Tuning an antibody against a Streptomyces zinc finger protein

The target was a zinc finger domain-containing protein from Streptomyces, possibly just one domain of it: MTSRAQLRLPQIEMRCSWCQASPGDPCTNQRGNRARRTDTHTARRDLWVIATTACPDCQAPAGTGCSAANGLPLTGVHPQREKSAADEHARAVEESSRNVQGRAERPR

The starting antibody Fv, numbered sequentially along each chain, was: VH: EVKLVESGGDLVKPGGSLKLSCAASGFTFSDYYMSWVRQTPDKRLEWVATIEDDGDDTYYPDSVKGRFTISRDNAKNTLYLQMSSLKSEDTAMYYCAREDPHTGWGLEYWGQGTTVTVSS VL: DIELTQSPSSLTVTAGEKVTMSCKSSQSLVESKVKISFLTWYQQKPGQPPKLLIYWASYRYSGVPDRFTGSGSGRDFTLTISSVQAEDLAVYYCQNLYDTPRTFGAGTKLELK

Co-folded model of the target and the binder:
């Protein structure tokens, strides 16, 4: 068993534009009585990817959606942008764990 | 070619019921969210219902909630709208429309519509 | 509910003119972390269903001519046609995609003199 905290779905920090779930809350249906526990609406994840990183394929900066090779907007995000966002999140989680551990061990 | 064909529009009396259908072709129906949007005689557009790709989650405005039920049969590539307790303000052209769950851009493809008239 | 107010309700113009039309939202449509405004414009020609024209306030959908330009952010949005063609005669609708219900504006009708 590792000492690392289980990774949360990072897109949870975004408001969901589809179901209007607040940051930190799981996606749900319109009535709010069926929470999605293992995933989110796809639009929520894609917006989180866009907010998190630039696209290595189309060079869209963070905050800007991807463009296809023909210059037209891309449906969703490039797979490498999604991977880049996931890698960046994993590094941030790892750095946060080390900082908390280092602080707790710090002498007076 | 994406194609959406609505059917089932008719003249009904207030309080009546009607079921609309939308036959889909030219795309993988089960990958997409589907919506009904109506256009009233004054040309105003009103979103009526949305159903997610697997059919489990549905969404309605207060104006139709409890009276209308959106459903889908992914094996038959067909979207449905069951309407009950119909009112004169439900008179409209009803469009079936497709939405890509990845984009949030809105309704990319629309059918030609089917007309519902609620009149005594 | 988010209300969208479109103005003017109609325009009559000469072919080749530049036209602008407005869509104003009762609430901001901006997703702050991505600076995207969730506003979509549709074009509906007589006897046809609406067609998606502009998404995210300013992005042209596939196949839309570059004479169509969407602009604005937050609450105030503009659709501009730089040189009106005969085939542009239509009703133009904006739609809120930020929150439920996904309300439409009342439309702006474009007519040719």
């Amino acid at each position: 068993m590792t000492s690392r905290a289980q990774l949360r779905l990072p897109q949870i920090e975004m408001r969901c534009s589809w179901c209007q779930a607040s940051p930190g809350d799981p996606c749900t249906n319109q009535r709010g009585n069926r929470a999605r526990r293992t995933d989110t609406h796809t639009a929520r994840r894609d917006l989180w990817v866009i907010a998190t990183t630039a696209c290595p394929d189309c060079q869209a900066p963070a905050g800007t959606g991807c463009s296809a090779a023909n210059g037209l907007p891309l449906t969703g995000v490039h797979p490498q942008r999604e991977k880049s966002a996931a890698d960046e999140h994993a590094r941030a989680v790892e750095e946060s764990s080390r900082n908390v551990q280092g602080r707790a061990e710090r002498p007076r | 070619e994406v194609k959406l064909v609505e059917s089932g529009g008719d003249l009904v009396k207030p309080g009546g019921s009607l079921k609309l259908s939308c036959a889909a072709s030219g795309f993988t129906f089960s990958d997409y969210y589907m919506s009904w949007v109506r256009q009233t005689p004054d040309k105003r557009l009103e979103w009526v219902a949305t159903i997610e790709d697997d059919g489990d989650d549905t969404y309605y405005p207060d104006s139709v909630k409890g009276r209308f039920t959106i459903s889908r049969d992914n094996a038959k590539n067909t979207l449905y709208l069951q309407m009950s307790s119909l009112k004169s303000e439900d008179t409209a052209m009803y469009y079936c429309a497709r939405e890509d769950p990845h984009t949030g851009w809105g309704l990319e493809y629309w059918g030609q519509g089917t007309t519902v008239t609620v009149s005594s | 509910d988010i209300e969208l107010t479109q103005s003017p309700s109609s325009l009559t113009v000469t072919a080749g003119e530049k036209v602008t039309m407005s869509c104003k939202s009762s609430q901001s449509l901006v997703e702050s972390k991505v600076k995207i405004s969730f506003l979509t414009w549709y074009q509906q020609k007589p006897g046809q269903p609406p067609k998606l024209l502009i998404y995210w306030a300013s992005y042209r959908y596939s196949g839309v001519p570059d004479r169509f330009t969407g602009s604005g952010s937050g609450r105030d949005f503009t659709l501009t046609i730089s040189s009106v063609q005969a085939e542009d005669l239509a009703v133009y609708y904006c739609q809120n995609l930020y929150d439920t219900p996904r309300t439409f504006g009342a439309g702006t009708k474009l007519e040719l003199k």

All structures and binding effects described here came from computational prediction, not from measurement.

Light-chain Arg102Trp, in CDR-L3, was predicted to disfavor binding. The arginine had rested against the target's Trp18, but the tryptophan variant gave no reliable pose, so its contacts could not be read. The starting design remained the baseline.

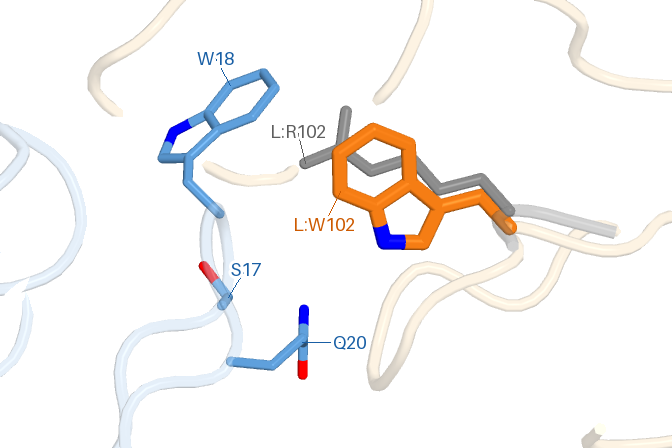
Light-chain Arg102Trp near target Ser17, Trp18 and Gln20, with the old side chain gray, the new one orange and target residues blue. Each close-up shows one of several predicted models, with close polar atoms joined by dashes; the text goes by what most predictions agree on, which may be fewer bonds.

With heavy-chain Trp105Lys and light-chain Asp99Asn, the binder was predicted to grip the target better. In CDR-H3, the tryptophan had lain across the target's Pro73, Leu74 and Thr75, whereas lysine only grazed Thr75. In CDR-L3, asparagine replaced the aspartate's salt bridge to target Arg15 with a hydrogen bond and stayed against Gln20, while light-chain Glu31 picked up a salt bridge to Arg15. That handover may have helped, though neither substitution was tested alone. Both entered the baseline.

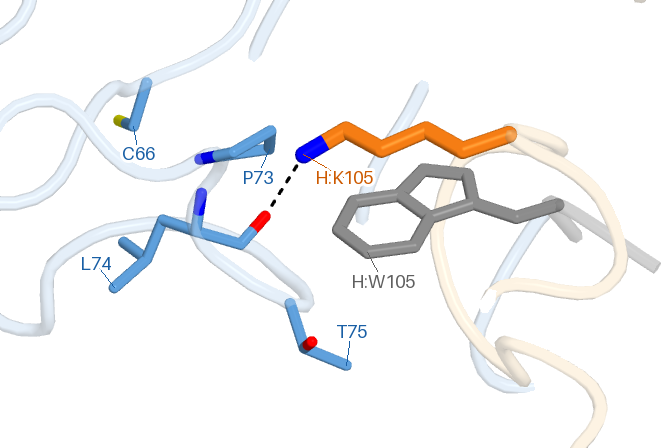
Heavy-chain Trp105Lys beside target Pro73, Leu74 and Thr75.

The computed effect of heavy-chain Gly104Leu was favorable. Glycine had made no steady contact from this CDR-H3 position, while leucine reached the target's Ser17 and Ala43, probably filling empty space. Light-chain Thr100 also gained contact with target Trp18 and a hydrogen bond to Gln20, and light-chain Arg102 bonded to Ser17, although light-chain Lys33 lost its bond to the Glu13 backbone. Leu104 was carried forward.

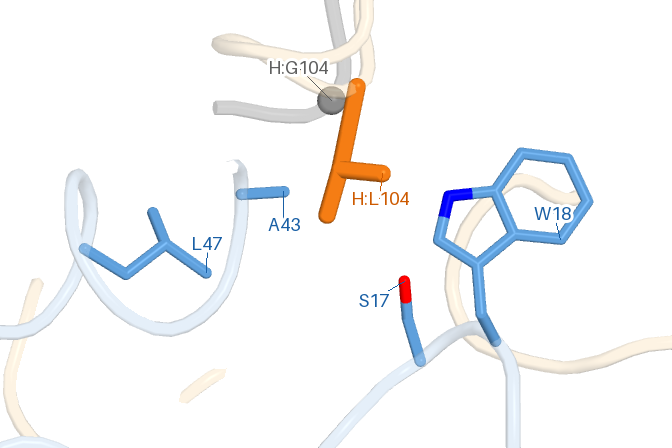
Heavy-chain Gly104Leu among target Ser17, Trp18, Ala43 and Leu47.

Heavy-chain His102Thr together with light-chain Tyr98Leu strongly disfavored binding in the prediction. The histidine had hydrogen-bonded to the target's Asp46 and touched Thr42, Thr75 and Gly76. The shorter threonine bonded to the Gly76 backbone instead and lost Thr75. Leucine kept the tyrosine's backbone bond to target Arg15 but no longer packed against it, and light-chain Glu31 lost its salt bridge there. Either substitution could have been responsible, and both were dropped.

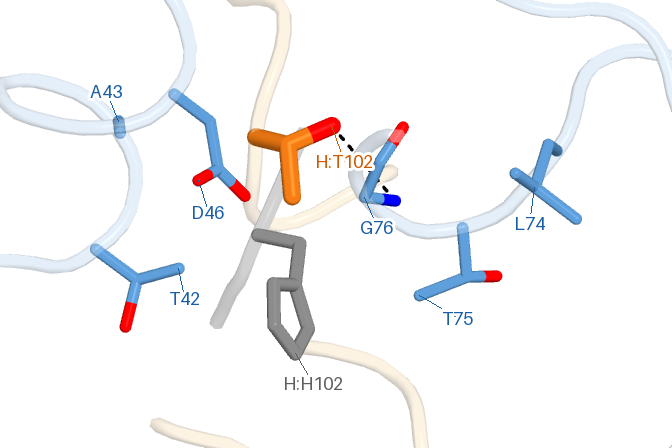
Heavy-chain His102Thr with target Thr42, Asp46, Thr75 and Gly76.

With heavy-chain Asp100His in CDR-H3, the modelled grip was worse. Both side chains touched the target's Thr75, so the local contacts did not explain the result. Light-chain Arg102 lost a hydrogen bond to target Ser17, hinting at an indirect disturbance. The aspartate stayed.

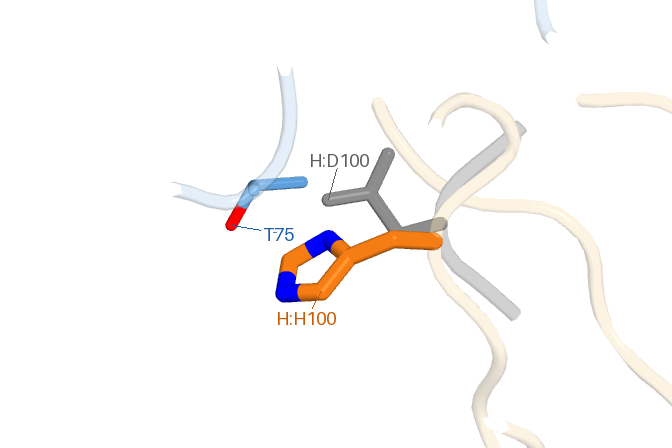
Heavy-chain Asp100His next to target Thr75.

The predicted effect of heavy-chain Pro101Met and Leu104Phe was unfavorable. Proline had made a backbone-to-backbone hydrogen bond with the target's Ala43, which methionine gave up while contacting Trp18. Phenylalanine kept the leucine's partners and also reached Trp18. Heavy-chain Glu52 and Tyr59 gained bonds to that tryptophan, but light-chain Thr100 lost touch with it, light-chain Arg102 lost a bond to Ser17, and heavy-chain Asp57 lost its salt bridge to Arg36. The added bulk or the loss of proline's rigidity may have shifted the loop. Neither substitution was kept.

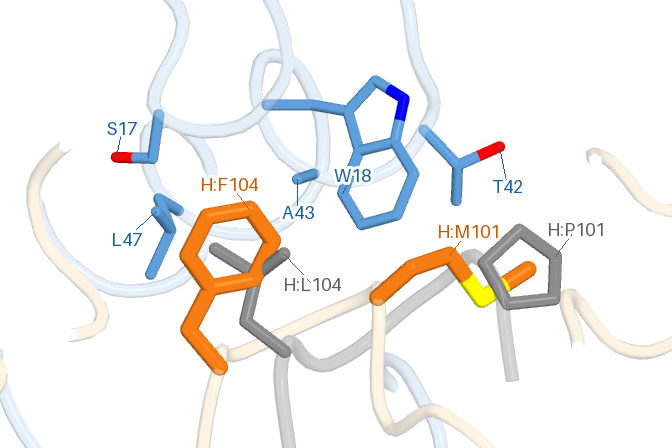
Heavy-chain Pro101Met and Leu104Phe near target Ser17, Trp18 and Ala43.

Heavy-chain Lys105Trp combined with light-chain Phe38Leu was predicted to favor binding strongly. The lysine, which in this baseline bonded to the backbone of target Leu74, gave way to the original tryptophan, whose broad ring again covered Pro73, Leu74 and Thr75. In CDR-L1, phenylalanine had touched target Leu47, while leucine made no steady contact. Light-chain Glu31 moved from target Met14 to Leu47, and light-chain Leu97 gained a backbone bond to Ser17. Restored packing and a roomier fit for the light chain were both plausible causes. The pair became part of the baseline.

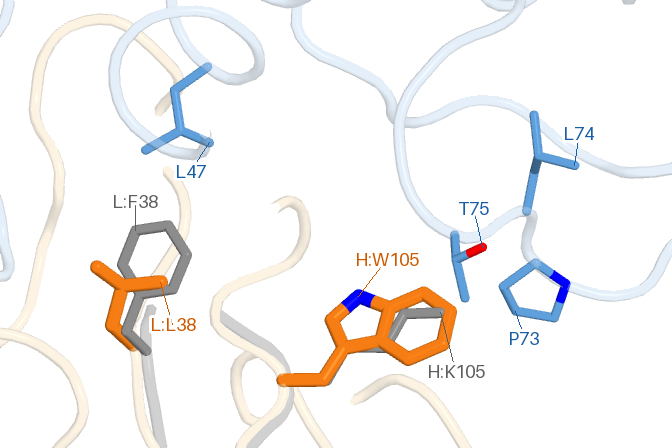
Heavy-chain Lys105Trp and light-chain Phe38Leu with target Leu47, Pro73, Leu74 and Thr75.

With light-chain Tyr98Arg and Asn99Tyr, the binder was expected to grip far worse. The new arginine placed a positive charge close to the target's Arg15, and the backbone bond from position 98 to Ser17 disappeared. Tyrosine at 99 leaned on Arg15 but lacked the asparagine's hydrogen bonds to Arg15 and Gln20. Charge repulsion and lost polar contacts probably both mattered, and the baseline was unchanged.

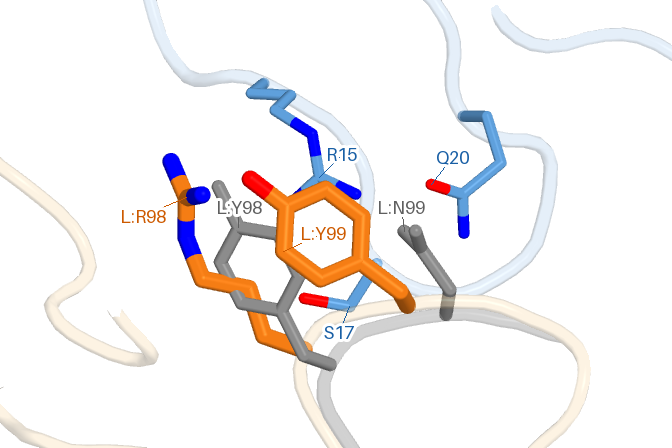
Light-chain Tyr98Arg and Asn99Tyr facing target Arg15, Ser17 and Gln20.

The computed effect of heavy-chain Glu99Ile, at the base of CDR-H3, was strongly unfavorable. Isoleucine touched the target's Trp18 just as glutamate had. Despite some new contacts around Ser17 and Trp18, heavy-chain Asp57 lost its salt bridge to target Arg36, heavy-chain Tyr59 its bond to His41, and heavy-chain Trp105 its contact with Pro73. Such scattered losses suggested that the glutamate helped position the binding loops, and it was retained.

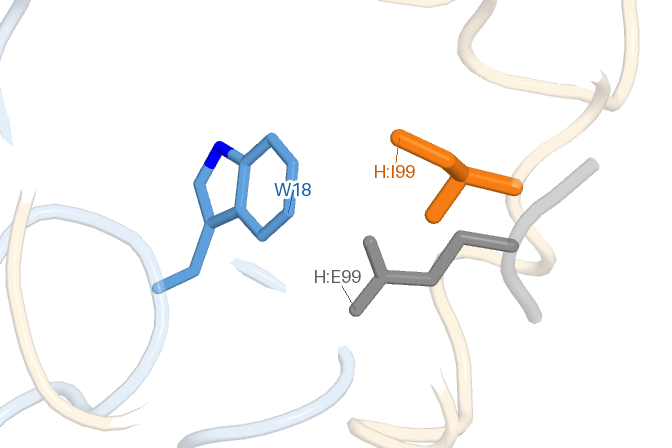
Heavy-chain Glu99Ile against target Trp18.

Light-chain Tyr98Phe had a roughly neutral influence on predicted binding. Phenylalanine preserved both the packing and the backbone bond at the target's Arg15, though not the backbone bond to Ser17. The hydroxyl therefore seemed dispensable, with the ring supplying a useful flat surface beside the arginine. The baseline kept tyrosine.

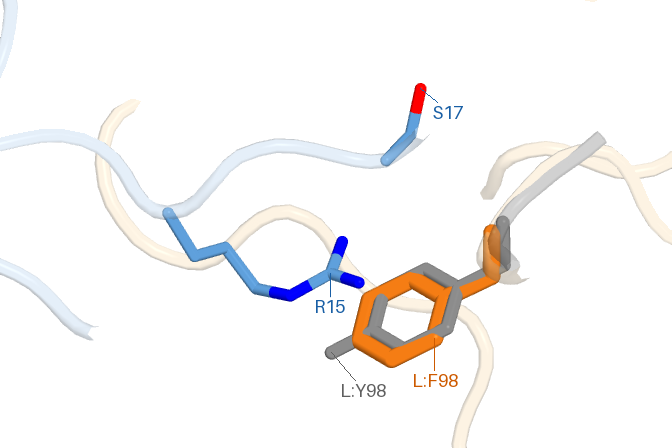
Light-chain Tyr98Phe beside target Arg15 and Ser17.

With light-chain Tyr55Ala and Arg102Tyr, the modelled grip was far worse. Alanine was too short to keep the framework tyrosine's contact with target Pro73. Arg102 had bonded to both the side chain and backbone of target Ser17 while resting on Trp18, and its replacement bonded only to the Trp18 backbone. Heavy-chain links to target Arg36, His41 and Asp46 were also lost. The blame could not be divided, but together with Arg102Trp this suggested that an aromatic ring was a poor stand-in for the flexible arginine. The variant was set aside.

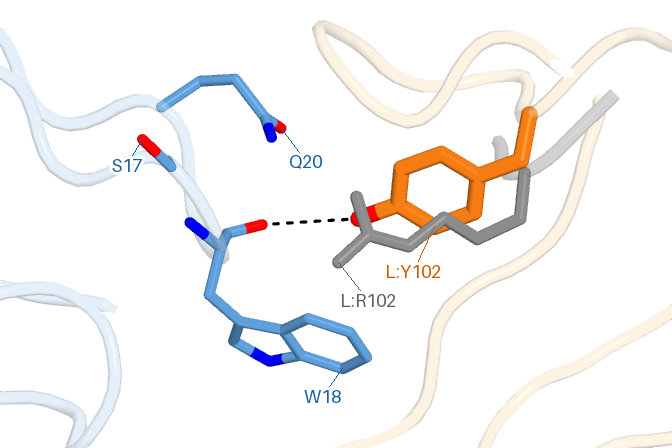
Light-chain Arg102Tyr near target Ser17, Trp18 and Gln20.

The predicted effect of heavy-chain Thr103Ser and light-chain Thr100Ala was strongly unfavorable. Position 103 traded its contact with target Thr75 for one with Trp18. Light-chain Thr100 had packed against Trp18 and hydrogen-bonded to its backbone and to Gln20, whereas alanine managed only a backbone bond to Gln20. CDR-H3 also appeared to slip, as the backbone bond to target Ala43 passed from heavy-chain Pro101 to His102. Both threonines stayed, their separate contributions unresolved.

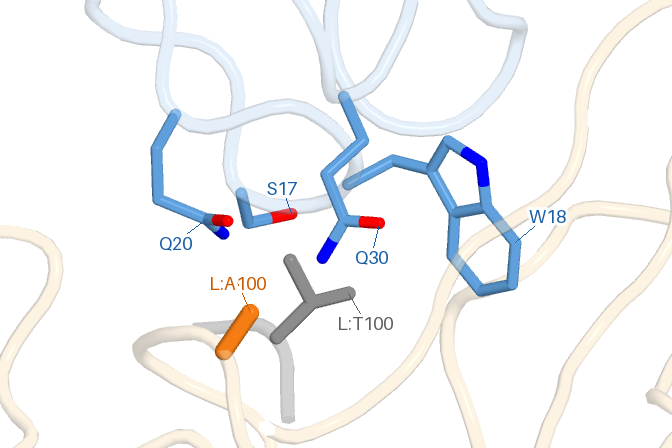
Light-chain Thr100Ala with target Ser17, Trp18, Gln20 and Gln30.

Light-chain Lys33Val paired with light-chain Thr100Leu was computed to disfavor binding strongly. Valine kept the lysine's contact with target Met14 and added Glu13. Leucine still touched target Trp18 but, having no hydroxyl, lost the threonine's hydrogen bonds. Heavy-chain Trp105 also came away from target Pro73 and Leu74. Both variants lacking Thr100 thus pointed to a role for its hydroxyl, although each carried a second substitution. This one was not adopted.

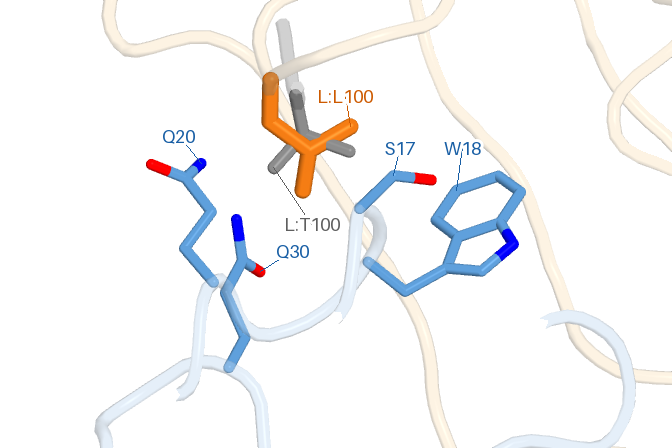
Light-chain Thr100Leu near target Trp18 and Gln20, with the old binder superimposed on the new pose.

With light-chain Tyr55Gln, the binder was predicted to grip worse. Glutamine scarcely reached the target's Pro73, against which the tyrosine had packed. Heavy-chain Asp57 lost its salt bridge to target Arg36, and heavy-chain Pro101 its bond to Ala43. As with alanine here, the likely cost was the loss of an aromatic face suited to a proline ring. Tyrosine was retained.

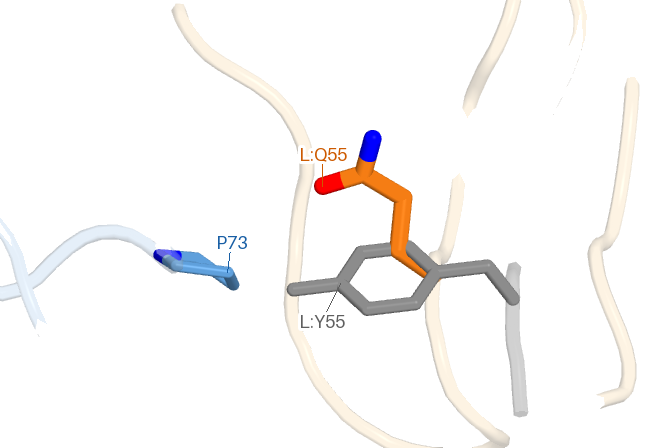
Light-chain Tyr55Gln next to target Pro73.

The best design overall carried heavy-chain Gly104Leu and light-chain Phe38Leu and Asp99Asn, with heavy-chain Trp105 restored. It was predicted to bind far better than the start, with a confidently modelled interface.

Its sequence was: VH: EVKLVESGGDLVKPGGSLKLSCAASGFTFSDYYMSWVRQTPDKRLEWVATIEDDGDDTYYPDSVKGRFTISRDNAKNTLYLQMSSLKSEDTAMYYCAREDPHTLWGLEYWGQGTTVTVSS VL: DIELTQSPSSLTVTAGEKVTMSCKSSQSLVESKVKISLLTWYQQKPGQPPKLLIYWASYRYSGVPDRFTGSGSGRDFTLTISSVQAEDLAVYYCQNLYNTPRTFGAGTKLELK

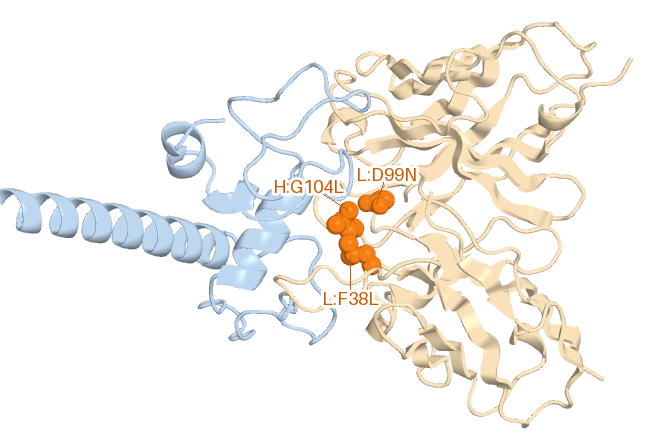
The final complex, with the target pale blue, the binder pale orange and side chains that differ from the start shown as orange spheres.

The predictions favored a binder that surrounded the target's Trp18 with heavy-chain Tyr33, Thr50, Tyr59 and Glu99 and light-chain Thr100 and Arg102. Along target Arg15, Ser17 and Gln20, they favored an aromatic ring at light-chain 98, hydrogen-bonding side chains at 99, 100 and 102, and an acid at 31. Target Arg34 and Arg36 were met by acids too, heavy-chain Asp57 and Glu52, though these were never varied.

Near the target's Ala43 and Asp46, the preferred CDR-H3 had leucine at 104, where glycine left a gap, and kept Asp100, Pro101 and His102. The target's Pro73 to Thr75 stretch suited broad rings, supplied by light-chain Tyr55 and heavy-chain Trp105, while light-chain Val34 offered a nonpolar surface to Leu47, Ile50 and Ala51. The predictions argued against aromatics at light-chain 102, isoleucine at heavy-chain 99 and loss of the ring at light-chain 55. Less certainly, since those substitutions came in pairs, they also discouraged positive charge beside target Arg15, nonpolar replacements for light-chain Thr100 and further bulk in CDR-H3.